# Fitting an antibody to dynein light chain

A histidine projects from the middle of a helix on dynein light chain, with a cluster of acidic residues to one side and small hydrophobic residues to the other. This is the site addressed by our binder, an antibody Fv. Every structure and binding outcome here is a computational prediction, and none has been measured in an assay.

Target sequence: MSERKAVIKNSDMNTDMQEDAVHTAAAATEKYQVEKDIAAFVKKDFDRKYGSTWHCIVGKHFGSYVTHETQNFIYFYLDGRAFLLFKSG

Starting design: VH: EVKLEESGGGLVQPGGSMKLSCAASGFTFSYRIMNWVRQSPEKGLEWVAEIRDPFYNYAIYYAESVKERFTILRDDSKSSVYLQMNSLRAEDTGIYYCSRMLVLYREPPIPYFNVWGAGTTVTVSS VL: DIQMTQSPTSLSASVGETVTITCRTSENIDNYLTWYQQKQGKSPQVLVYNANNLADGVPSRFSGSGSGTQYSLKINSLQPEDFGTYYCQHLYSNPYTFGGGTKLEIK

Backbone model:
């Protein structure tokens, strides 16, 4: 049975938030196939739990440079896809 | 605020049964691995059982001393974990804590128990 | 099962002193070691995970070190609130066993 694999590459979140991000992404990928819908699910979950406004980018390859609120940034891989999730605005 | 609250402890005779409950609040319960740990003067702290979340396929593990007598259960809709204890023995006496495990996702993953409840006391005595 | 041996069993120290508590393991646990503080009548609280990572909100006067089969918890500049019992635990494999504890008392 294949196990899911998550690896956090960079984050300033506390450890609770880091685990939430990984698990929210896992739930999103079980419900949606399209990366836009995955990103929407993750962003909306974090808006609800941690207040607006969150942004989420999902894909295999992308560059990014963003400004974010302190302690509200994570970049991680889940099953070979990159997730960028941060609060700004 | 993250909170765990155990209940259901009390006095029980050897051979009896008891069900412990742990209610969680302040976090997404379904995303967390939950554990029971007990404490007695004679044996100190002793891990009892673990139930994992969907990321880990809901895997369940028991300490050998309680295997086949205790059952760990979770109800994500109630944000609760339970410990059904059967065929209780005097050595099962102690304070029972539920604890939440966090996993820091590195390579390999790093687990640790980061929140504990206040505990519920189980006394097995004739 | 992996045996966890803490030393000393008890320790008396004055506010402002530096103390070190050790935990030896019967086999290599690859830094899967957690330190807890337990105050009288309370549940354990995490201090250090993975041997040397400070848990959120824990004062920087606490630090963990070690590898393989030997680990240490150091408390610099001891404060009145640091008295209690300290436990190590491995999370390398099931079962997750604990050390016997170290009781830290004010002198």
């Amino acid at each position: 049975m294949s196990e899911r694999k998550a690896v956090i590459k960079n984050s300033d979140m506390n450890t609770d938030m880091q685990e939430d991000a990984v698990h929210t992404a896992a739930a999103a990928t079980e419900k949606y196939q399209v990366e836009k819908d995955i990103a929407a699910f993750v962003k909306k979950d974090f808006d609800r739990k941690y207040g607006s406004t969150w942004h989420c980018i999902v894909g295999k390859h992308f560059g990014s440079y963003v400004t974010h609120e302190t302690q509200n940034f994570i970049y991680f891989y889940l099953d070979g896809r990159a997730f960028l999730l941060f609060k700004s605005g | 605020e993250v909170k765990l609250e155990e209940s259901g402890g009390g006095l029980v005779q050897p051979g009896g049964s008891m069900k412990l409950s742990c209610a969680a609040s302040g976090f997404t319960f379904s995303y967390r691995i939950m554990n029971w740990v007990r404490q007695s003067p004679e044996k100190g702290l002793e891990w009892v059982a673990e139930i994992r979340d969907p990321f880990y396929n809901y895997a369940i593990y028991y300490a050998e001393s309680v295997k086949e007598r205790f059952t760990i259960l979770r109800d994500d809709s109630k944000s609760s974990v339970y410990l059904q204890m059967n065929s209780l023995r005097a050595e099962d006496t102690g304070i029972y804590y539920c604890s939440r495990m966090l996993v820091l996702y590195r390579e390999p993953p790093i687990p640790y128990f980061n929140v504990w409840g206040a505990g519920t006391t189980v006394t097995v005595s004739s | 099962d992996i045996q966890m041996t803490q030393s000393p069993t008890s320790l008396s120290a004055s506010v402002g002193e530096t103390v070190t508590i050790t935990c030896r393991t019967s086999e290599n646990i690859d830094n899967y070691l957690t330190w807890y503080q337990q105050k009288q009548g309370k549940s354990p609280q995490v201090l250090v995970y993975n041997a040397n990572n400070l848990a959120d909100g824990v004062p920087s006067r606490f630090s963990g070190s070690g590898s393989g089969t030997q680990y240490s918890l150091k408390i610099n500049s001891l404060q009145p609130e640091d008295f209690g019992t300290y436990y190590c635990q491995h999370l390398y494999s099931n079962p997750y066993t604990f050390g016997g504890g170290t009781k830290l008392e004010i002198k």

HC and LC mark the antibody's heavy and light chains, and numbering runs sequentially along each chain.

The histidine is target H23, and the acidic cluster is D16, E19 and D20. In the starting design, HC Y31 lies against the helix, while HC R32 and R100 pair with the acids. HC F55 covers a largely hydrophobic patch around target V22 and A26, and HC Y105 makes a backbone hydrogen bond with target I8 in a neighbouring strand. Each candidate adds mutations to the best design so far and is compared with it.

## HC Y31N and L104P

The variant with HC Y31N and L104P has lower predicted affinity than the starting design. HC Y31, in CDR-H1, packs against target D20, H23 and T24, whereas HC L104, in CDR-H3, only grazes target Q18. The candidate cannot be placed reliably on the target, so its contacts are unknown. Asparagine offers less packing surface and proline restricts the backbone, and either could be responsible. Both mutations are dropped.

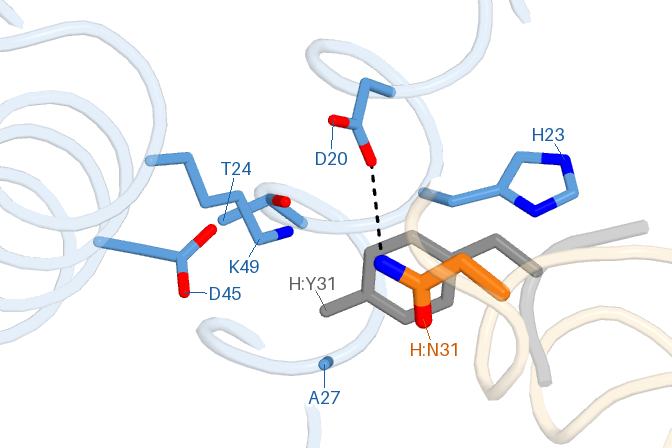
HC Y31N near target D20, H23 and T24, with the old side chain in gray, the new one in orange and target residues in blue. Throughout, dashed lines are the polar contacts of just the one model drawn; the description keeps to bonds found in a majority of the models.

## HC Y58N and Y112F

Per the model, HC Y58N with Y112F probably leaves recognition of the target intact. HC position 58, in CDR-H2, has no lasting contact with either side chain. Removing the hydroxyl of HC Y112, in CDR-H3, removes its hydrogen bond to target T15, while HC L104 now packs against that threonine. The bond appears dispensable or compensated. With no clear gain, the starting design stays.

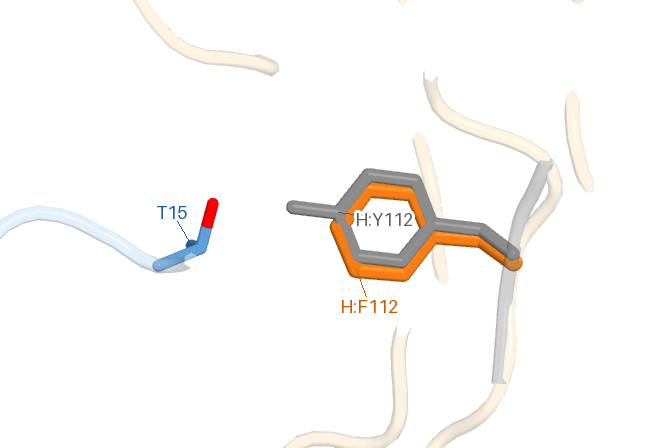
HC Y112F beside target T15.

## HC R32Y and N114W

This candidate carries HC R32Y and N114W, and what follows for predicted binding is impairment. HC R32, in CDR-H1, forms salt bridges with target D16, E19 and D20 and hydrogen-bonds to the D16 backbone. HC N114, in CDR-H3, only brushes target D16. No dependable binding pose emerges. Losing a positive charge that faces the acids is a likely cause, though the bulky tryptophan may contribute. Neither mutation is kept.

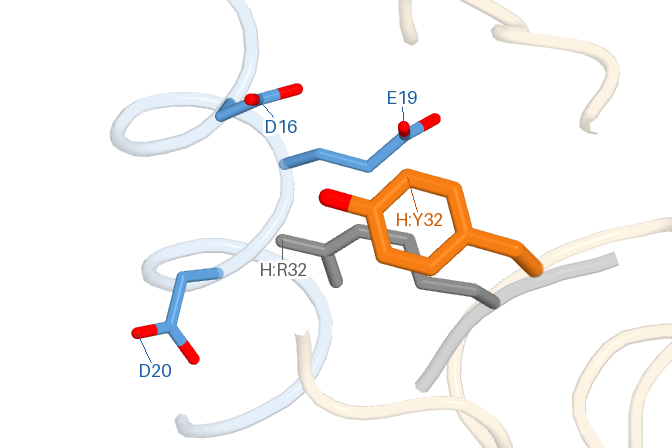
HC R32Y with target D16, E19 and D20.

## HC D53T, P54Q and L102V

Predicted binding with HC D53T, P54Q and L102V improves. In CDR-H2, HC D53 hydrogen-bonds to target H23 but holds a negative charge near target E19. Threonine removes that charge and touches H23 only lightly. HC Q54 reaches target E30 with a hydrogen bond, where proline had no steady contact.

In CDR-H3, the shorter HC V102 draws back from target T15, D16 and E19, and HC L104 packs on T15. Reduced repulsion and the new hydrogen bond plausibly explain the gain, but their shares cannot be separated. All three mutations carry forward.

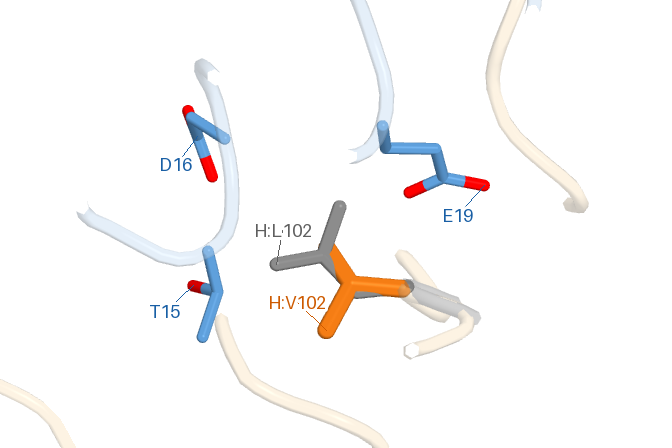
HC L102V with target T15, D16 and E19.

## HC F55L and R106K, LC L91F

The variant with HC F55L, HC R106K and LC L91F is predicted to bind much more tightly than the best design so far. At HC position 55, in CDR-H2, leucine keeps the phenylalanine's packing on target R4, H23 and A26 but gives up V22 and L78. HC R106K, in CDR-H3, loses a hydrogen bond to target Q18, and LC position 91, in CDR-L3, has no steady contact before or after.

Nearby, HC T53 now packs on and hydrogen-bonds to target H23, and HC R32 trades its salt bridge with target E19 for one with D16. HC L104 and Y105 lose some packing. The smaller leucine may let its loop settle better against the helix, although the contacts do not readily explain so large a gain. All three mutations are kept.

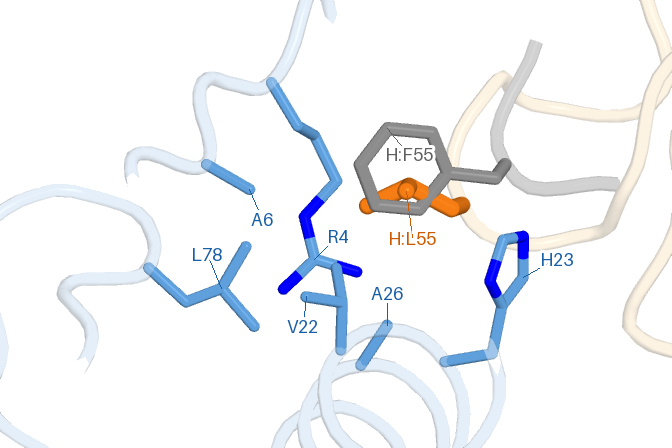
HC F55L among target R4, V22, H23, A26 and L78.

## HC S30R and P111I

With HC S30R and P111I, the modelled association seems to improve. Neither position, in CDR-H1 and CDR-H3 respectively, contacts the target steadily before or after. Elsewhere, HC L55 gains a backbone hydrogen bond to target R4 and HC L104 packs on target I8 and T15, while HC V102 and Y105 shed some packing. The effect may be indirect, through loop shape or overall charge. This candidate becomes the best design so far.

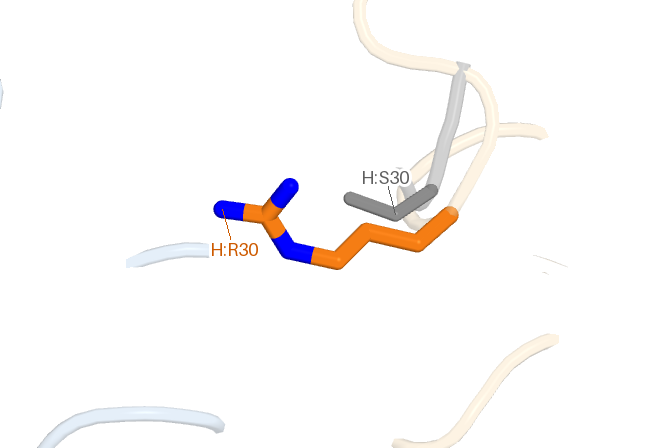
HC S30R, with no target residue close enough to be drawn.

## HC T28Y, L55Q and V103H

The variant with HC T28Y, L55Q and V103H has far lower predicted affinity than the best design so far. HC T28, in CDR-H1, only skims target D20 and K49. HC L55 packs on target R4, H23 and A26, and the backbone of HC V103 hydrogen-bonds to target E19. The candidate's placement is unreliable. Glutamine may be too polar for the leucine's patch, and either new ring could crowd its surroundings. The mutations are discarded.

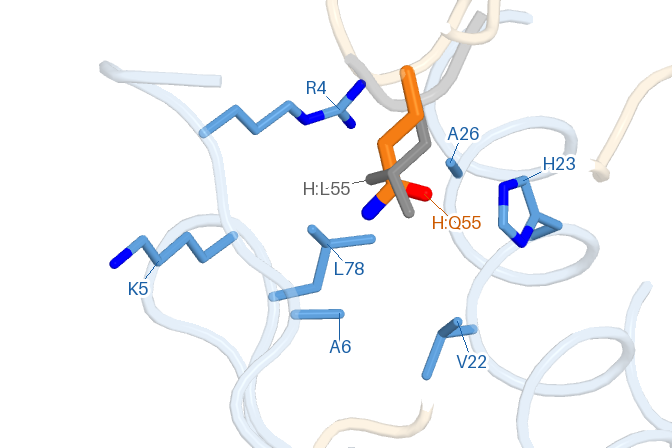
HC L55Q laid onto the earlier design's pose, near target R4, V22, H23 and A26.

## HC Y31P and L104M

Per the model, HC Y31P with L104M probably impairs recognition severely. HC Y31 packs on the helix and hydrogen-bonds to target H23 through its backbone, and HC L104 by now lies against target I8, T15, Q18 and E19. No trustworthy pose is found. Proline removes the aromatic ring and may distort CDR-H1, while flexible methionine may fit less snugly than leucine. Neither is adopted.

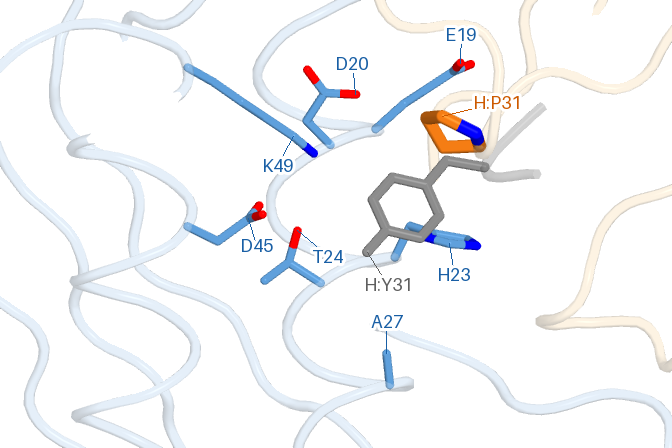
HC Y31P with target D20, H23 and T24.

## HC T28E, R32Y and L55Q

Here the binder takes HC T28E, R32Y and L55Q, and the predicted consequence is severe impairment. The model cannot settle on a complex, but the earlier contacts suggest why. Tyrosine cannot replace the salt bridge from HC R32 to target D20, glutamate at HC position 28 brings a like charge toward that same acid, and glutamine again replaces the leucine's hydrophobic surface. The best design so far is unchanged.

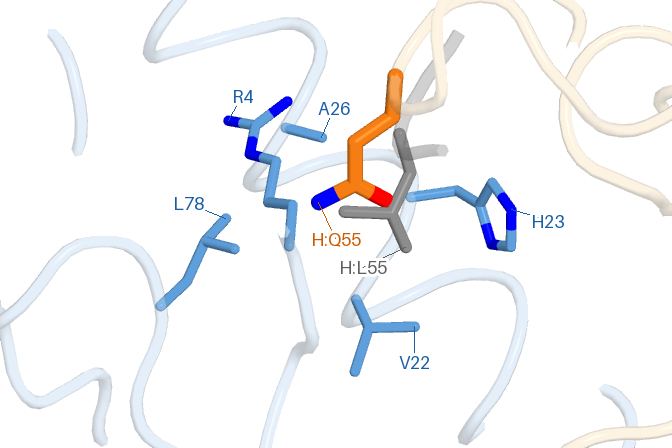
HC L55Q overlaid on the earlier design's pose, with target R4, V22, H23, A26 and L78.

## HC Y31E and V102R

Predicted binding with HC Y31E and V102R worsens sharply. HC E31 gains a salt bridge with target K49, but loses the tyrosine's packing on T24 and sits near the like-charged D20. Where valine made only light contact, HC R102 forms salt bridges with target D16 and E19 and a hydrogen bond to T15.

Meanwhile, HC R32 loses its bonds to target D20 and the D16 backbone, and HC V103 loses its backbone bond to target E19. New salt bridges can be a poor bargain if, as seems likely here, they displace a network that already fits. Both mutations are dropped.

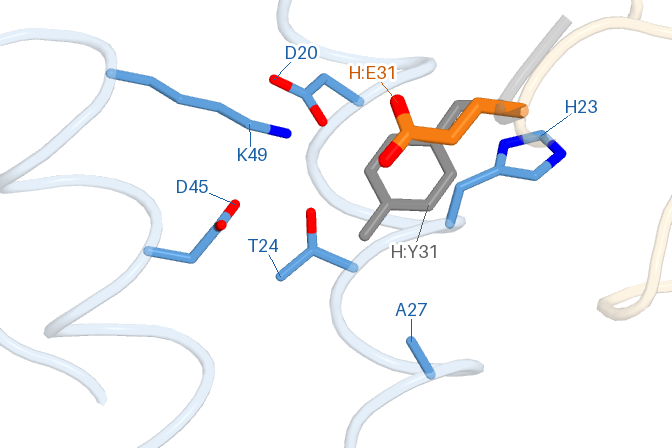
HC Y31E with target D20, H23, T24 and K49.

## HC T28N and Y31L

The variant with HC T28N and Y31L is expected to bind far less tightly than the best design so far. HC T28 has little contact to lose, whereas HC Y31 lies across target D20, H23 and T24. The resulting pose is too uncertain to read. Since leucine is hydrophobic, this position may need the flat ring in particular, though the asparagine could share the blame. Neither mutation is retained.

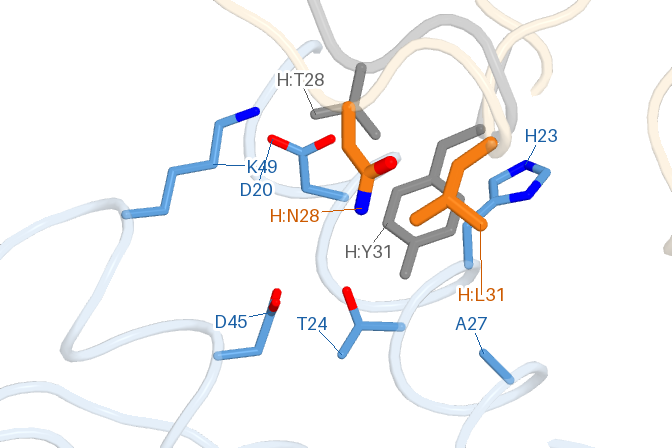
HC Y31L and T28N near target D20, H23, T24 and K49.

## HC M34L and P109L

With HC M34L and P109L, the predicted association seems to improve. Neither HC position 34, in CDR-H1, nor position 109, in CDR-H3, touches the target consistently before or after. The contacts do not explain the gain, which might come from how the loops are supported. Both mutations carry forward.

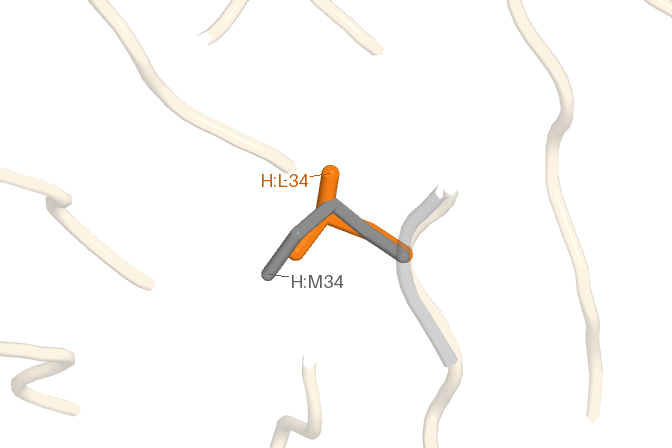
HC M34L, with no target residue near enough to show.

## HC L55Y and Y56E

The variant with HC L55Y and Y56E has much lower predicted affinity than the best design so far. HC Y55 hydrogen-bonds to the backbone of target R4 and K5 and reaches L78, but loses the leucine's contact with V22. HC E56 replaces light contact with target R4 and H23 by a negative charge near target E3.

HC T53 also loses its hydrogen bond to target H23, HC Q54 leaves target A26, and HC R32 switches from target D16 to E19. Added bulk and repulsion may together unseat CDR-H2. The candidate is set aside.

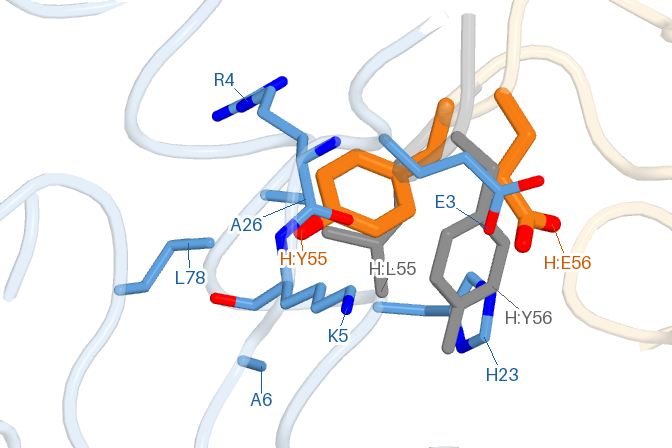
HC L55Y and Y56E with target E3, R4, K5, H23, A26 and L78.

## HC T53N, L55M and A59L

Per the model, HC T53N, L55M and A59L probably weaken recognition greatly. HC N53 keeps the hydrogen bond to target H23 but not the threonine's packing. HC M55 extends toward target K5 and A6 and leaves V22, while HC position 59 stays out of steady contact. HC Q54 stops packing on target A26 and E30, and HC R32 again swaps target D16 for E19. Even conservative mutations appear able to shift CDR-H2 on the helix. None is kept.

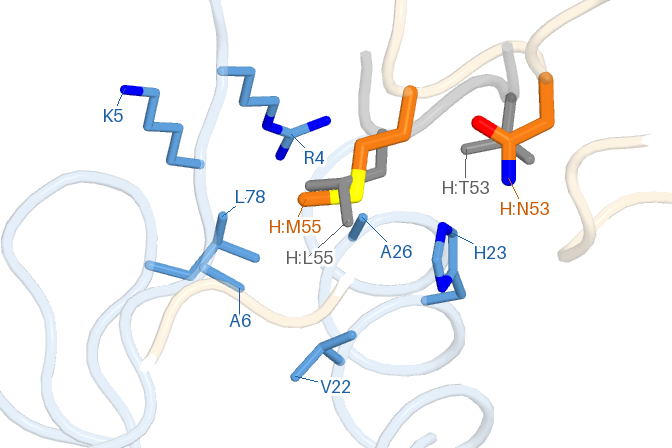
HC L55M and T53N with target K5, A6, V22, H23 and A26.

## HC L104S, K106Y and Y112S

CDR-H3 is changed by HC L104S, K106Y and Y112S, and what follows is a large predicted impairment. In the best design so far, HC L104 packs between the target's strand and helix, HC K106 lies on target I8 and hydrogen-bonds to Q18, and HC Y112 just brushes target T15. The candidate has no reliable pose. Serine is probably too small to fill the leucine's place, though all three mutations could matter. They are dropped.

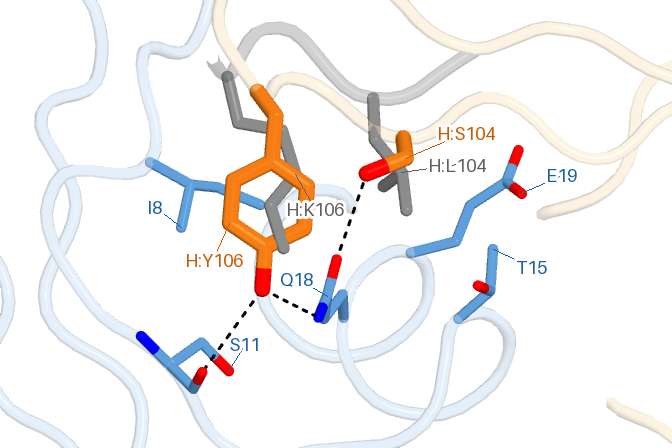
HC K106Y and L104S with target I8, T15, Q18 and E19.

## HC T28V, L55Y and Y105Q

Predicted binding with HC T28V, L55Y and Y105Q worsens greatly. HC T28 is peripheral, but HC L55 sits on the hydrophobic patch, and HC Y105 packs on target K5 while pairing its backbone with I8. The model finds no convincing placement. Glutamine could keep that backbone bond in principle, so the lost ring or the extra bulk at HC position 55 seems a likelier cause. The mutations are not kept.

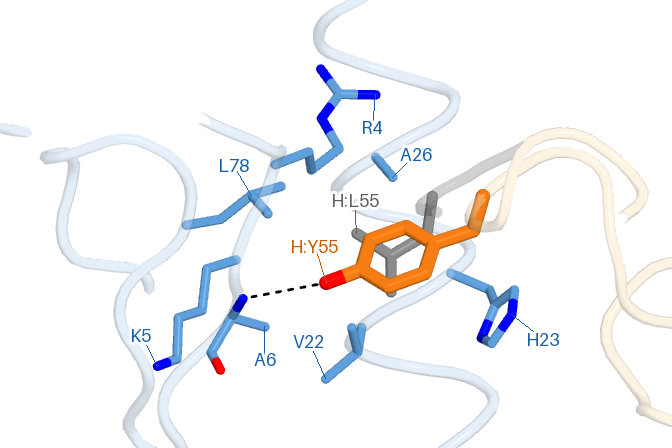
HC L55Y among target R4, V22, H23, A26 and L78.

## The resulting design

The overall best carries HC S30R, M34L, D53T, P54Q, F55L, L102V, R106K, P109L and P111I, together with LC L91F. It is predicted to bind far better than the starting design, with a confidently modelled interface formed by the heavy chain.

Final sequence: VH: EVKLEESGGGLVQPGGSMKLSCAASGFTFRYRILNWVRQSPEKGLEWVAEIRTQLYNYAIYYAESVKERFTILRDDSKSSVYLQMNSLRAEDTGIYYCSRMVVLYKEPLIIYFNVWGAGTTVTVSS VL: DIQMTQSPTSLSASVGETVTITCRTSENIDNYLTWYQQKQGKSPQVLVYNANNLADGVPSRFSGSGSGTQYSLKINSLQPEDFGTYYCQHFYSNPYTFGGGTKLEIK

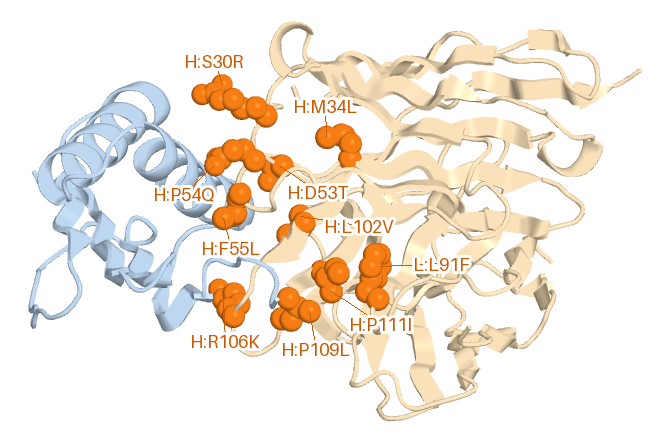
The whole final complex, with the target in pale blue, the binder in pale orange and side chains that differ from the start as orange spheres.

## What this target wants from a binder

Because mutations were tested in groups, preferences at single positions are inferences. Around target H23, the predictions favor an aromatic ring at HC Y31 and a small, neutral hydrogen-bonding side chain at HC T53. Next to these, they favor the polar reach of HC Q54 toward target A27 and E30, and a compact hydrophobe at HC L55 against target V22 and A26.

At the acidic cluster, they favor the positive charges of HC R32 and R100, with a modest side chain at HC position 102. Toward the strand, they favor hydrophobic packing by HC L104 and Y105, the reach of HC K106 to target Q18, and backbone bonds from HC V103 to target E19 and from HC Y105 to target I8.

The predictions argue against replacing HC Y31, R32 or L104, against polar or larger substitutes for HC L55, and against acids near target E3, E19 or D20. Mutations outside the contact surface can help, but extra interface bonds are a poor trade when they disturb the existing hold on the helix.